Engineer: The target is a DUF397 domain-containing protein from Actinomycetes: MPETKPADLDLTHAEWRKSRRSGSGGNCVEVAAVSGFVAVRDSKNPDGPKLVFSAREWAAFTAGVKAGEFDLA

The starting minibinder is: SHLITLHGVNSAAARLVYAIAAALMALGDEEAERLKREVLREAAKLASKSRKEQERIAERVREKTRGYLRRKFGRPGEFARFLVRVSQ

In silico complex, binder last:
């Protein structure tokens, strides 16, 4: 059984939703769950680069946010 | 449709770069757009770099964005709270 590699992820039919509370002026992050991955894109540049997380990577990212890993001070 | 992936890469440095990229995507002013392009270019390199190189990339990204992010999220915890909203 072939596994989908994150670099080969097919986003053609992805259901993008806007993240909660985006910047003013129509700027926002959109998120889609596809094939067990989470993709993140800039709504103003839907064909531009996308950040792709596996489920494990997404869990590590959200846990880091809650634990303060990304505090700037 | 360039995909930037962390596959096989799960360091705090790589996560910081992704967090900053996601925040810049959400902010959207002219300075954020310029910084976003630079940060995404750095993020695309992370999967092919050693842990030490990833740490240097994260340092560079933090330094390039520090002034801007401090202006947008000046109080302790504001950046983290913003990221929680972005991730929901």
């Amino acid at each position: 059984m072939p596994e989908t590699k994150p670099a080969d992820l097919d986003l053609t039919h992805a259901e993008w939703r806007k993240s909660r509370r985006s910047g003013s002026g129509g700027n926002c992050v959109e998120v889609a769950a596809v094939s067990g991955f989470v993709a993140v894109r800039d709504s103003k540049n839907p064909d531009g680069p996308k950040l792709v997380f596996s489920a494990r990577e997404w869990a590590a990212f959200t846990a880091g946010v809650k634990a303060g890993e990304f505090d700037l001070a | 449709s360039h995909l930037i992936t962390l596959h096989g890469v799960n360091s705090a440095a790589a996560r910081l770069v992704y967090a900053i990229a996601a925040a810049l995507m959400a902010l959207g002013d002219e300075e954020a757009e310029r910084l976003k392009r630079e940060v995404l270019r750095e993020a695309a390199k992370l999967a092919s770099k050693s842990r030490k190189e990833q740490e240097r990339i994260a340092e560079r990204v933090r330094e390039k964005t520090r002034g801007y992010l401090r202006r947008k999220f000046g109080r302790p915890g504001e950046f983290a709270r913003f990221l929680v909203r972005v991730s929901q």

How does it sit?

Analyst: All structures and outcomes here are computed, not measured, and real binding may differ. The binder's opening strand pairs with target Lys50 and Val52. Its first and fourth helices cover a hydrophobic surface including target Phe53, Phe61, Val65 and Phe70, while its second forms salt bridges with target Asp42 and Lys44.

Engineer: Binder Leu3 rests against target Ala7, Leu9, Lys50 and Val52, and binder Arg15 pairs with target Glu69. What's the binding outcome of p.Leu3Val/p.Arg15Gln?

Analyst: A predicted reduction, with no reliable placement on the target. Shortening the leucine or removing the charge could be responsible.

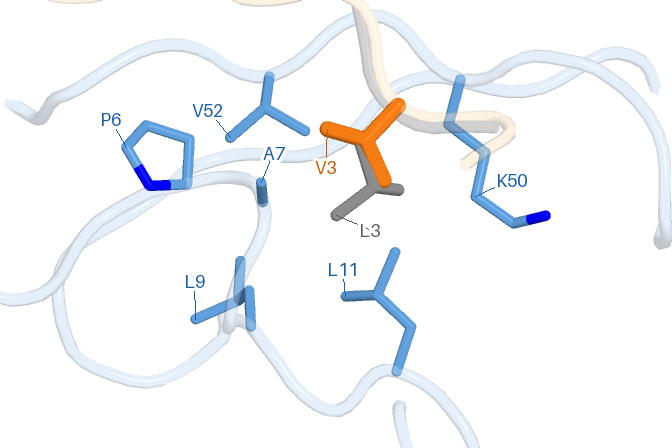
The p.Leu3Val swap near target Leu9 and Val52, with the old side chain gray, the new orange and target residues blue. These views use one predicted model apiece and draw its polar contacts as dashes; a bond that most other predictions lack is treated as absent in the text.

Engineer: Binder Tyr18 touches target Leu51 and Phe53, and binder Ala19 touches target Phe61 and Phe70. Is binding preserved in the p.Tyr18Ser/p.Ala19Met mutant?

Analyst: Essentially preserved, in the prediction, so the start remains the incumbent, the best design so far. Serine loses target Leu51 while methionine gains target Val65, perhaps an even trade.

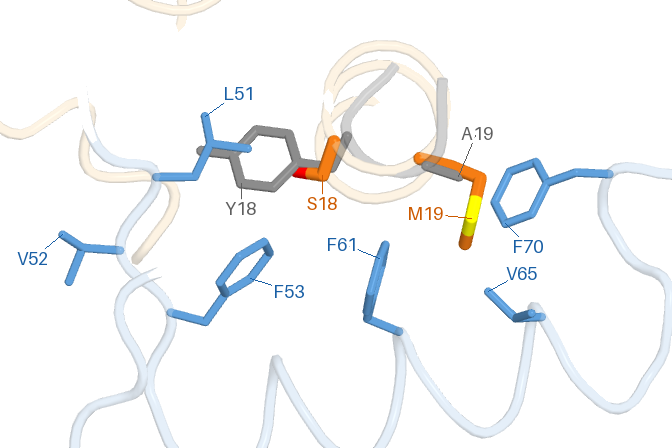
The p.Tyr18Ser/p.Ala19Met swaps beside target Phe53, Phe61 and Val65.

Engineer: Binder Leu6 meets target Glu57, binder Asp29 grazes target Asn27, and binder Glu33 pairs with target Lys44. Does p.Leu6Met/p.Asp29Leu/p.Glu33Phe favour binding or disfavour it?

Analyst: It is predicted to disfavour it, leaving the arrangement uncertain. Two hydrophobic replacements may suit this polar patch poorly.

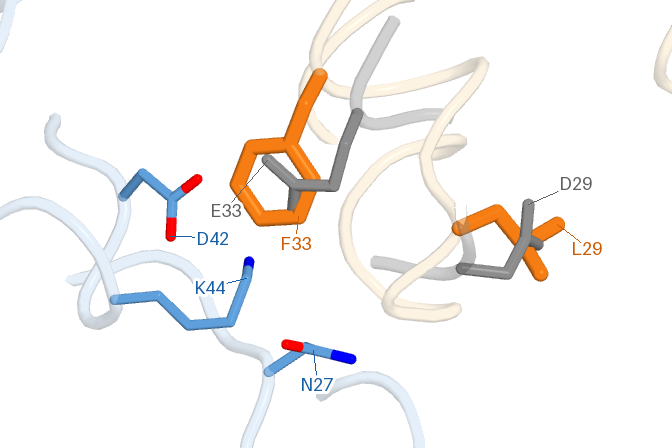
The p.Asp29Leu/p.Glu33Phe swaps, overlaid on the earlier pose, near target Asn27, Asp42 and Lys44.

Engineer: Binder His7 contacts target Pro6 and Glu57. Changing it along with that strand leucine and salt-bridging arginine, what comes of p.Leu3Asp/p.His7Phe/p.Arg15Trp?

Analyst: Weaker predicted binding, and no dependable structure. Burying aspartate among hydrophobic side chains is plausibly costly, though the other swaps may contribute.

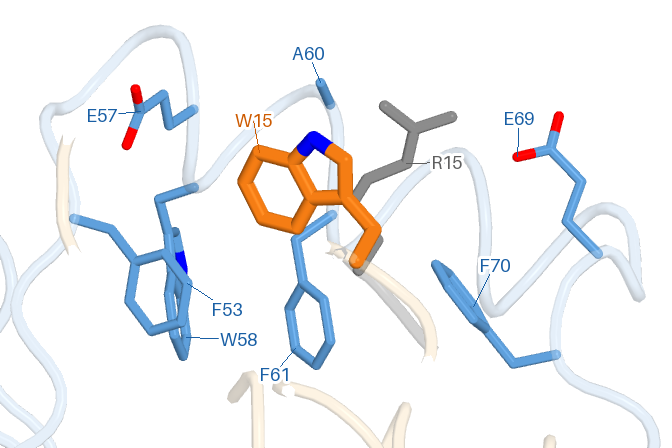
The p.Arg15Trp swap near target Ala60, Glu69 and Phe70.

Engineer: Binder Leu27 skims target Gly23 and Asn27, and binder Arg85 lies against like-charged target Arg21. Does binding survive p.Leu3Phe/p.Leu27Met/p.Arg85Met?

Analyst: It is predicted to fall, and the contacts are unresolved. Phenylalanine may be too bulky for the strand leucine's niche.

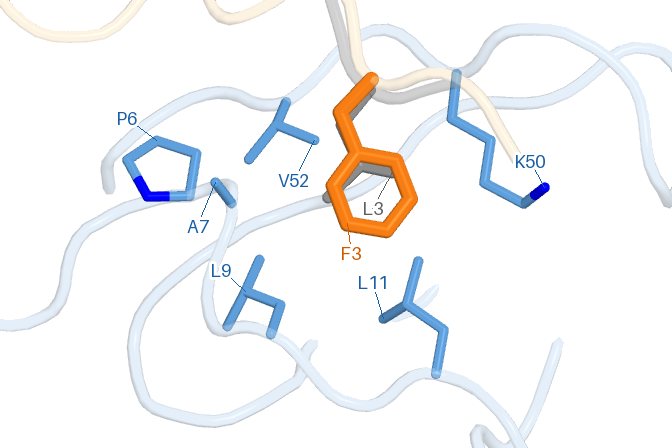
The p.Leu3Phe swap among target Ala7, Leu9 and Val52.

Engineer: Binder Glu33 attracts target Lys44 but sits near acidic target Asp42. Does p.Glu33Val favour binding?

Analyst: The prediction leans neither way, so the incumbent stays. Valine makes no lasting contact, and losing both an attraction and a repulsion may cancel out.

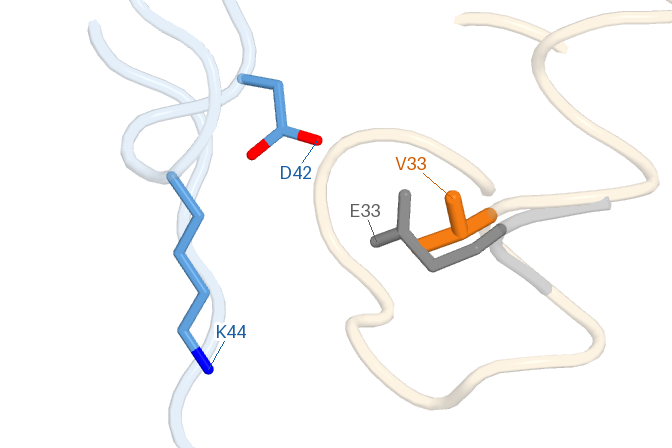
The p.Glu33Val swap beside target Asp42 and Lys44.

Engineer: Returning to the strand leucine and the arginines facing target Glu69 and Arg21, what's the outcome of p.Leu3Lys/p.Arg15Gln/p.Arg85Met?

Analyst: A reduction in modelled binding, without a settled placement. Every mutant replacing binder Leu3 has suffered, suggesting its fit matters, though none changes it alone.

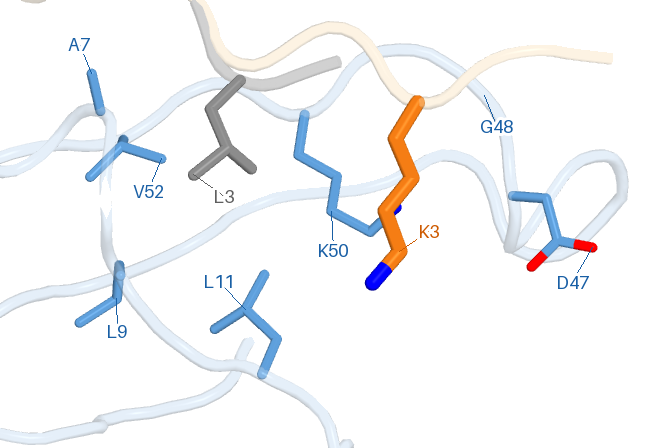
The p.Leu3Lys swap, overlaid on the earlier pose, near target Leu9, Lys50 and Val52.

Engineer: Binder His2 touches target Pro49 and bonds to the backbone of target Lys50, as binder Ala26 does to target Gly23. Is binding preserved with p.His2Tyr/p.Ala26Val?

Analyst: No, it's predicted to drop, and no trustworthy complex emerges. Branched valine might crowd the close approach to the target loop.

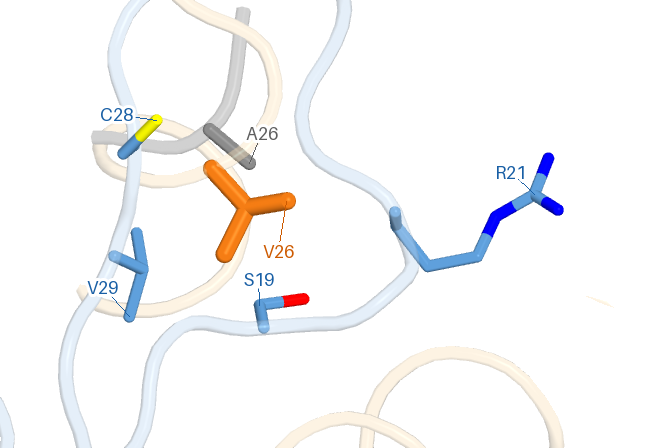
The p.Ala26Val swap near target Ser19, Cys28 and Val29.

Engineer: Binder Tyr18 lies on target Leu51 and Phe53, while binder Ala80 hardly reaches target Val65 and Asp71. Does p.Tyr18Pro/p.Ala80Ser help or hinder binding?

Analyst: It helps greatly in the prediction, and this becomes the incumbent. Proline keeps target Phe53, and serine hydrogen-bonds to target Asp71. Backbone hydrogen bonds also appear with target Val52, Asn27 and Ser19. Removing the large ring may let the binder settle closer, but the two swaps' effects can't be separated.

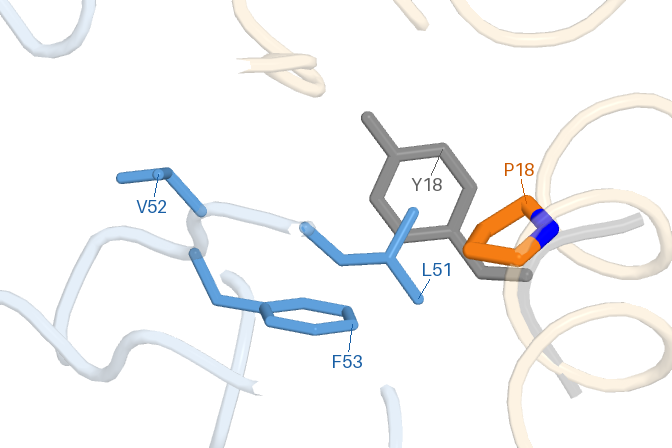
The p.Tyr18Pro swap beside target Leu51, Val52 and Phe53.

Engineer: Binder Ala21 and Gly77 only brush target Leu51 and Asp71, respectively. What does p.Ala21Lys/p.Gly77Tyr do to binding?

Analyst: A large reduction is predicted, with no credible docking. Lysine may crowd a hydrophobic spot, or the binder loop may need glycine's flexibility.

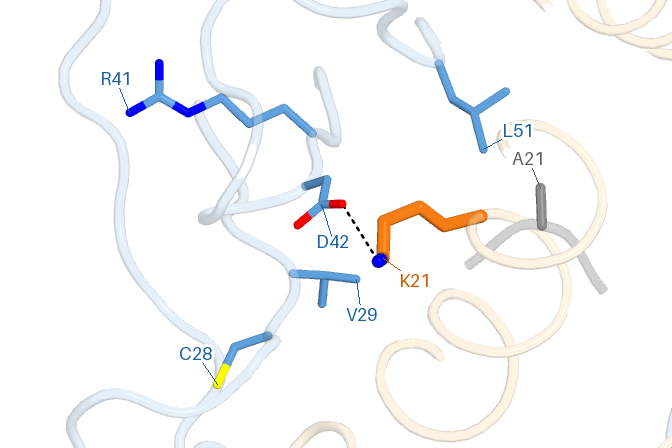
The p.Ala21Lys swap near target Val29, Asp42 and Leu51.

Engineer: Binder Thr5 touches target Pro6, binder Leu27 makes a backbone bond to target Asn27, and binder Ser87 grazes target Trp58 and Thr62. Is binding preserved in p.Thr5Val/p.Leu27Ala/p.Ser87Leu?

Analyst: Preserved and improved, as modelled, and all three carry forward. Valine adds target Ala7 and leucine reaches target Phe61, while alanine loses the hydrogen bond. Extra hydrophobic packing probably outweighs that loss.

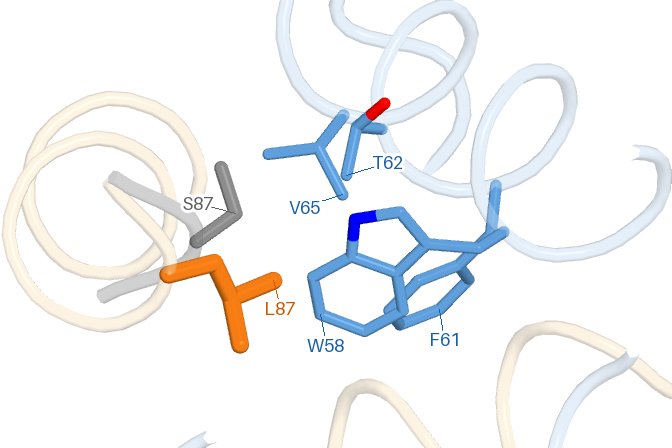
The p.Ser87Leu swap among target Trp58, Phe61 and Val65.

Engineer: Binder Ala12 skims target Glu69 and Phe70, and binder Phe79 rests on target Phe70 and Leu72. Does p.Ala12Gln/p.Phe79Trp favour binding or disfavour it?

Analyst: Disfavours it, by prediction. Glutamine finds no steady partner, while tryptophan keeps both neighbours and adds target Asp71. These contacts don't explain the decline.

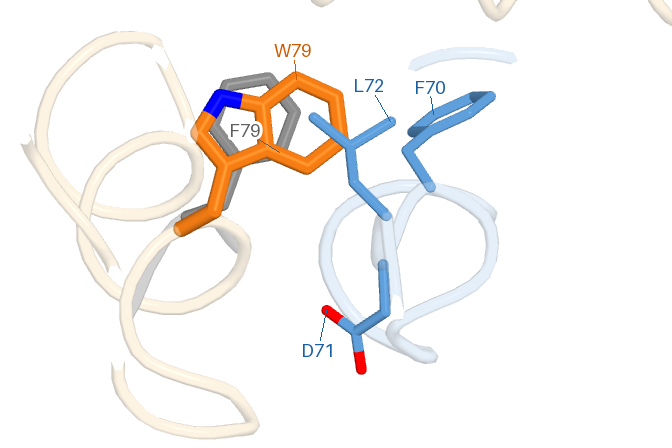
The p.Phe79Trp swap beside target Phe70, Asp71 and Leu72.

Engineer: Binder His2 now has just its backbone bond to target Lys50. What's the outcome of p.His2Tyr alone?

Analyst: No meaningful shift in predicted binding, so it isn't kept. Tyrosine retains the bond and touches target Pro49. That tolerance hints that p.Ala26Val was the earlier problem, although the incumbent has since changed.

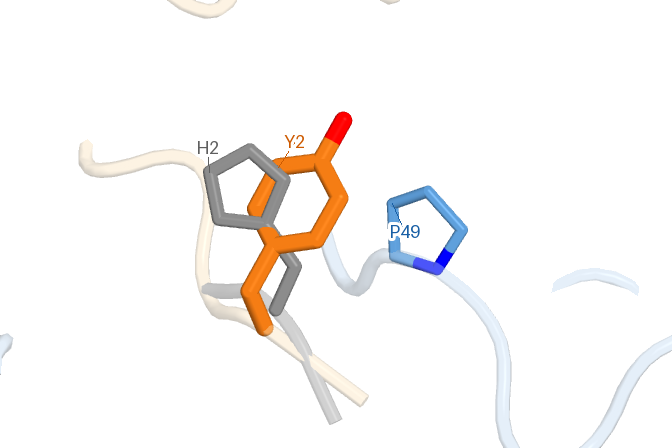
The p.His2Tyr swap beside target Pro49.

Engineer: Binder Ala22 scarcely reaches target Val29. Does binding hold in the p.Ala22Ile mutant?

Analyst: It is predicted to improve, making this the incumbent. Isoleucine reaches from the first helix to target Val40, Leu51 and Phe61, probably filling hydrophobic space that alanine leaves empty.

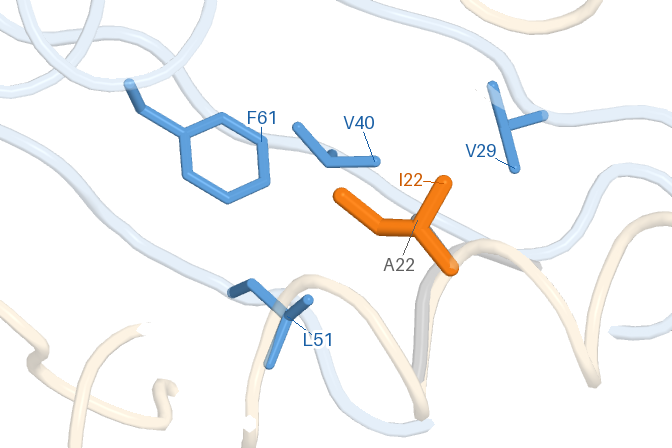
The p.Ala22Ile swap among target Val29, Val40, Leu51 and Phe61.

Engineer: Binder Leu6 touches target Leu51 and Phe53, and binder Arg15 touches target Phe70. Binder Met25 contacts target Val29, Asp42 and Leu51, with a backbone bond to target Lys44. Does p.Leu6Phe/p.Arg15Pro/p.Met25Leu help or hinder?

Analyst: It hinders predicted binding. Phenylalanine and proline keep the old contacts, but leucine loses target Leu51 and Lys44, and binder Glu33 loses its salt bridge. Proline may also strain the helix here.

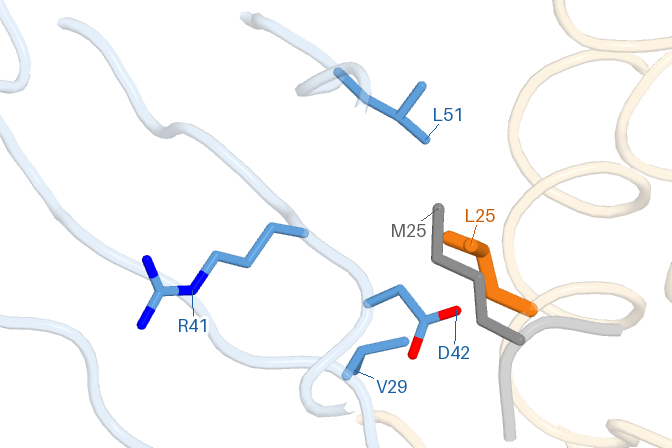
The p.Met25Leu swap near target Val29, Asp42 and Leu51.

Engineer: Binder His7 hydrogen-bonds to target Glu57. Changing it with that same methionine, what's the outcome of p.His7Glu/p.Met25Asn?

Analyst: Little change in expected binding, so the incumbent stands. Glutamate touches target Glu57 without the bond, asparagine loses target Leu51 and Lys44, and the salt bridge goes again. Those shared losses therefore seem insufficient to explain the previous decline.

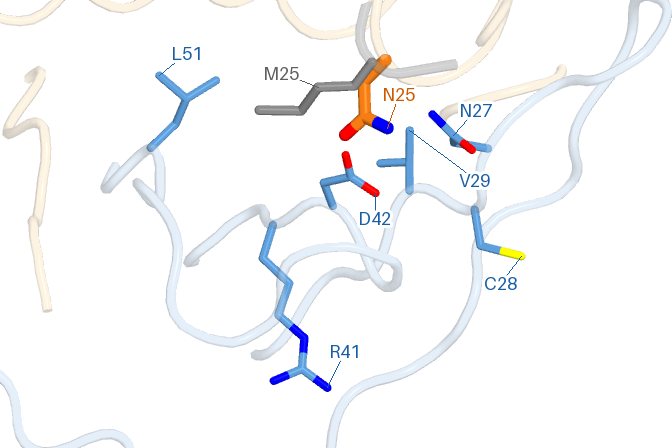
The p.Met25Asn swap near target Val29, Arg41 and Asp42.

Engineer: Binder Leu6, Leu16 and Leu83 lie against target Phe53, Phe70 and Val65, respectively. Is binding preserved with p.Leu6Phe/p.Leu16Asp/p.Leu83Tyr?

Analyst: No, it's predicted to fall sharply. Phenylalanine keeps the old contacts and tyrosine adds target Phe61, but aspartate leaves target Phe70 for target Leu72. Charge on that hydrophobic patch is a likely cause, though added bulk could contribute.

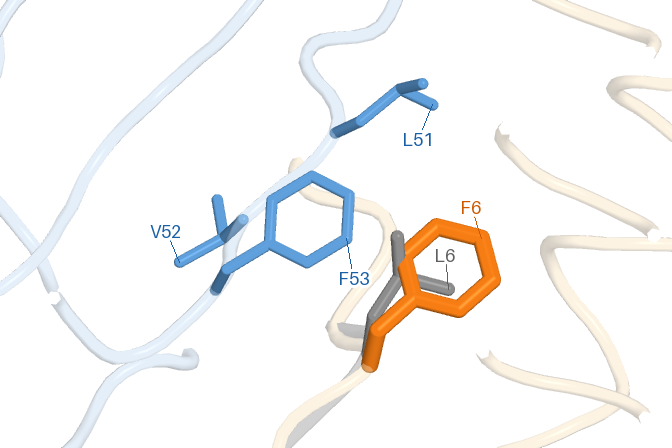
The p.Leu6Phe swap beside target Leu51, Val52 and Phe53.

Engineer: With binder His7 bonded to target Glu57 and binder Met25 spanning target Val29, Asp42 and Leu51, does p.His7Asp/p.Met25Lys favour binding?

Analyst: The prediction disfavours it. Aspartate sits near like-charged target Glu57, and lysine trades methionine's packing for a backbone bond with target Pro49. Since glutamate was tolerated, negative charge alone seems an incomplete explanation, and the lost packing may matter more.

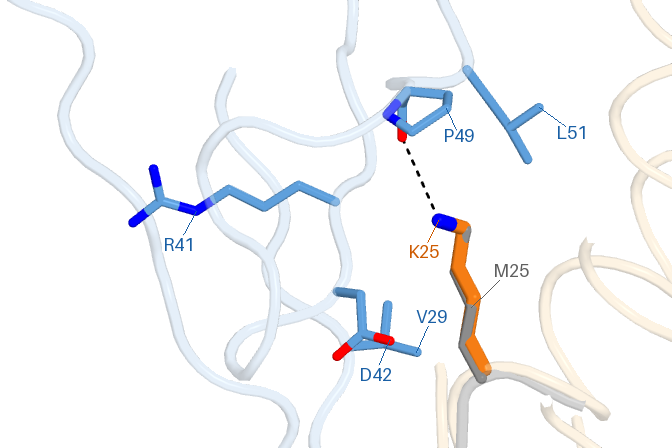
The p.Met25Lys swap near target Asp42, Pro49 and Leu51.

Engineer: Which design is best overall?

Analyst: The one carrying p.Thr5Val/p.Tyr18Pro/p.Ala22Ile/p.Leu27Ala/p.Ala80Ser/p.Ser87Leu, with a confidently modelled interface and far better predicted binding than the start. Its sequence is: SHLIVLHGVNSAAARLVPAIAIALMAAGDEEAERLKREVLREAAKLASKSRKEQERIAERVREKTRGYLRRKFGRPGEFSRFLVRVLQ

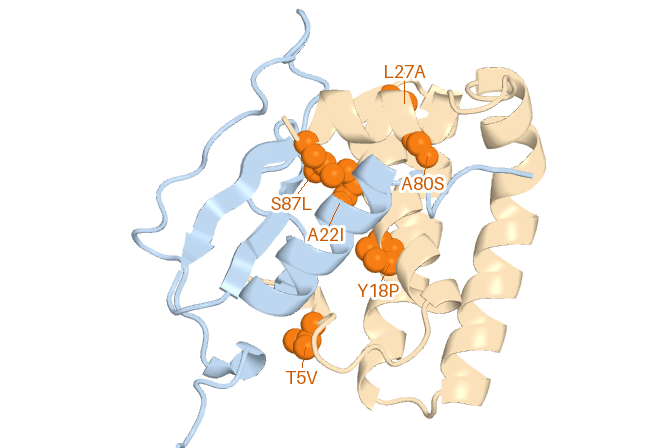
The final complex, with the target pale blue, the binder pale orange and side chains differing from the start as orange spheres.

Engineer: What does this target want from a binder?

Analyst: The predictions favour a strand paired with target Lys50 and Val52, carrying aliphatic side chains at binder positions 3 to 6. On the binder's helices they favour hydrophobic Leu16, Ile22, Phe79, Leu83 and Leu87 over the target's nonpolar face, with the clearest evidence for Ile22. They also favour compact binder Pro18 together with binder Ser80, which hydrogen-bonds to target Asp71.

Binder positions 2 and 33 tolerate some change. Judging from combined swaps, the things to avoid on the binder are replacing Leu3, putting charge at positions 16, 21 or 25, and adding bulk at positions 26 or 77.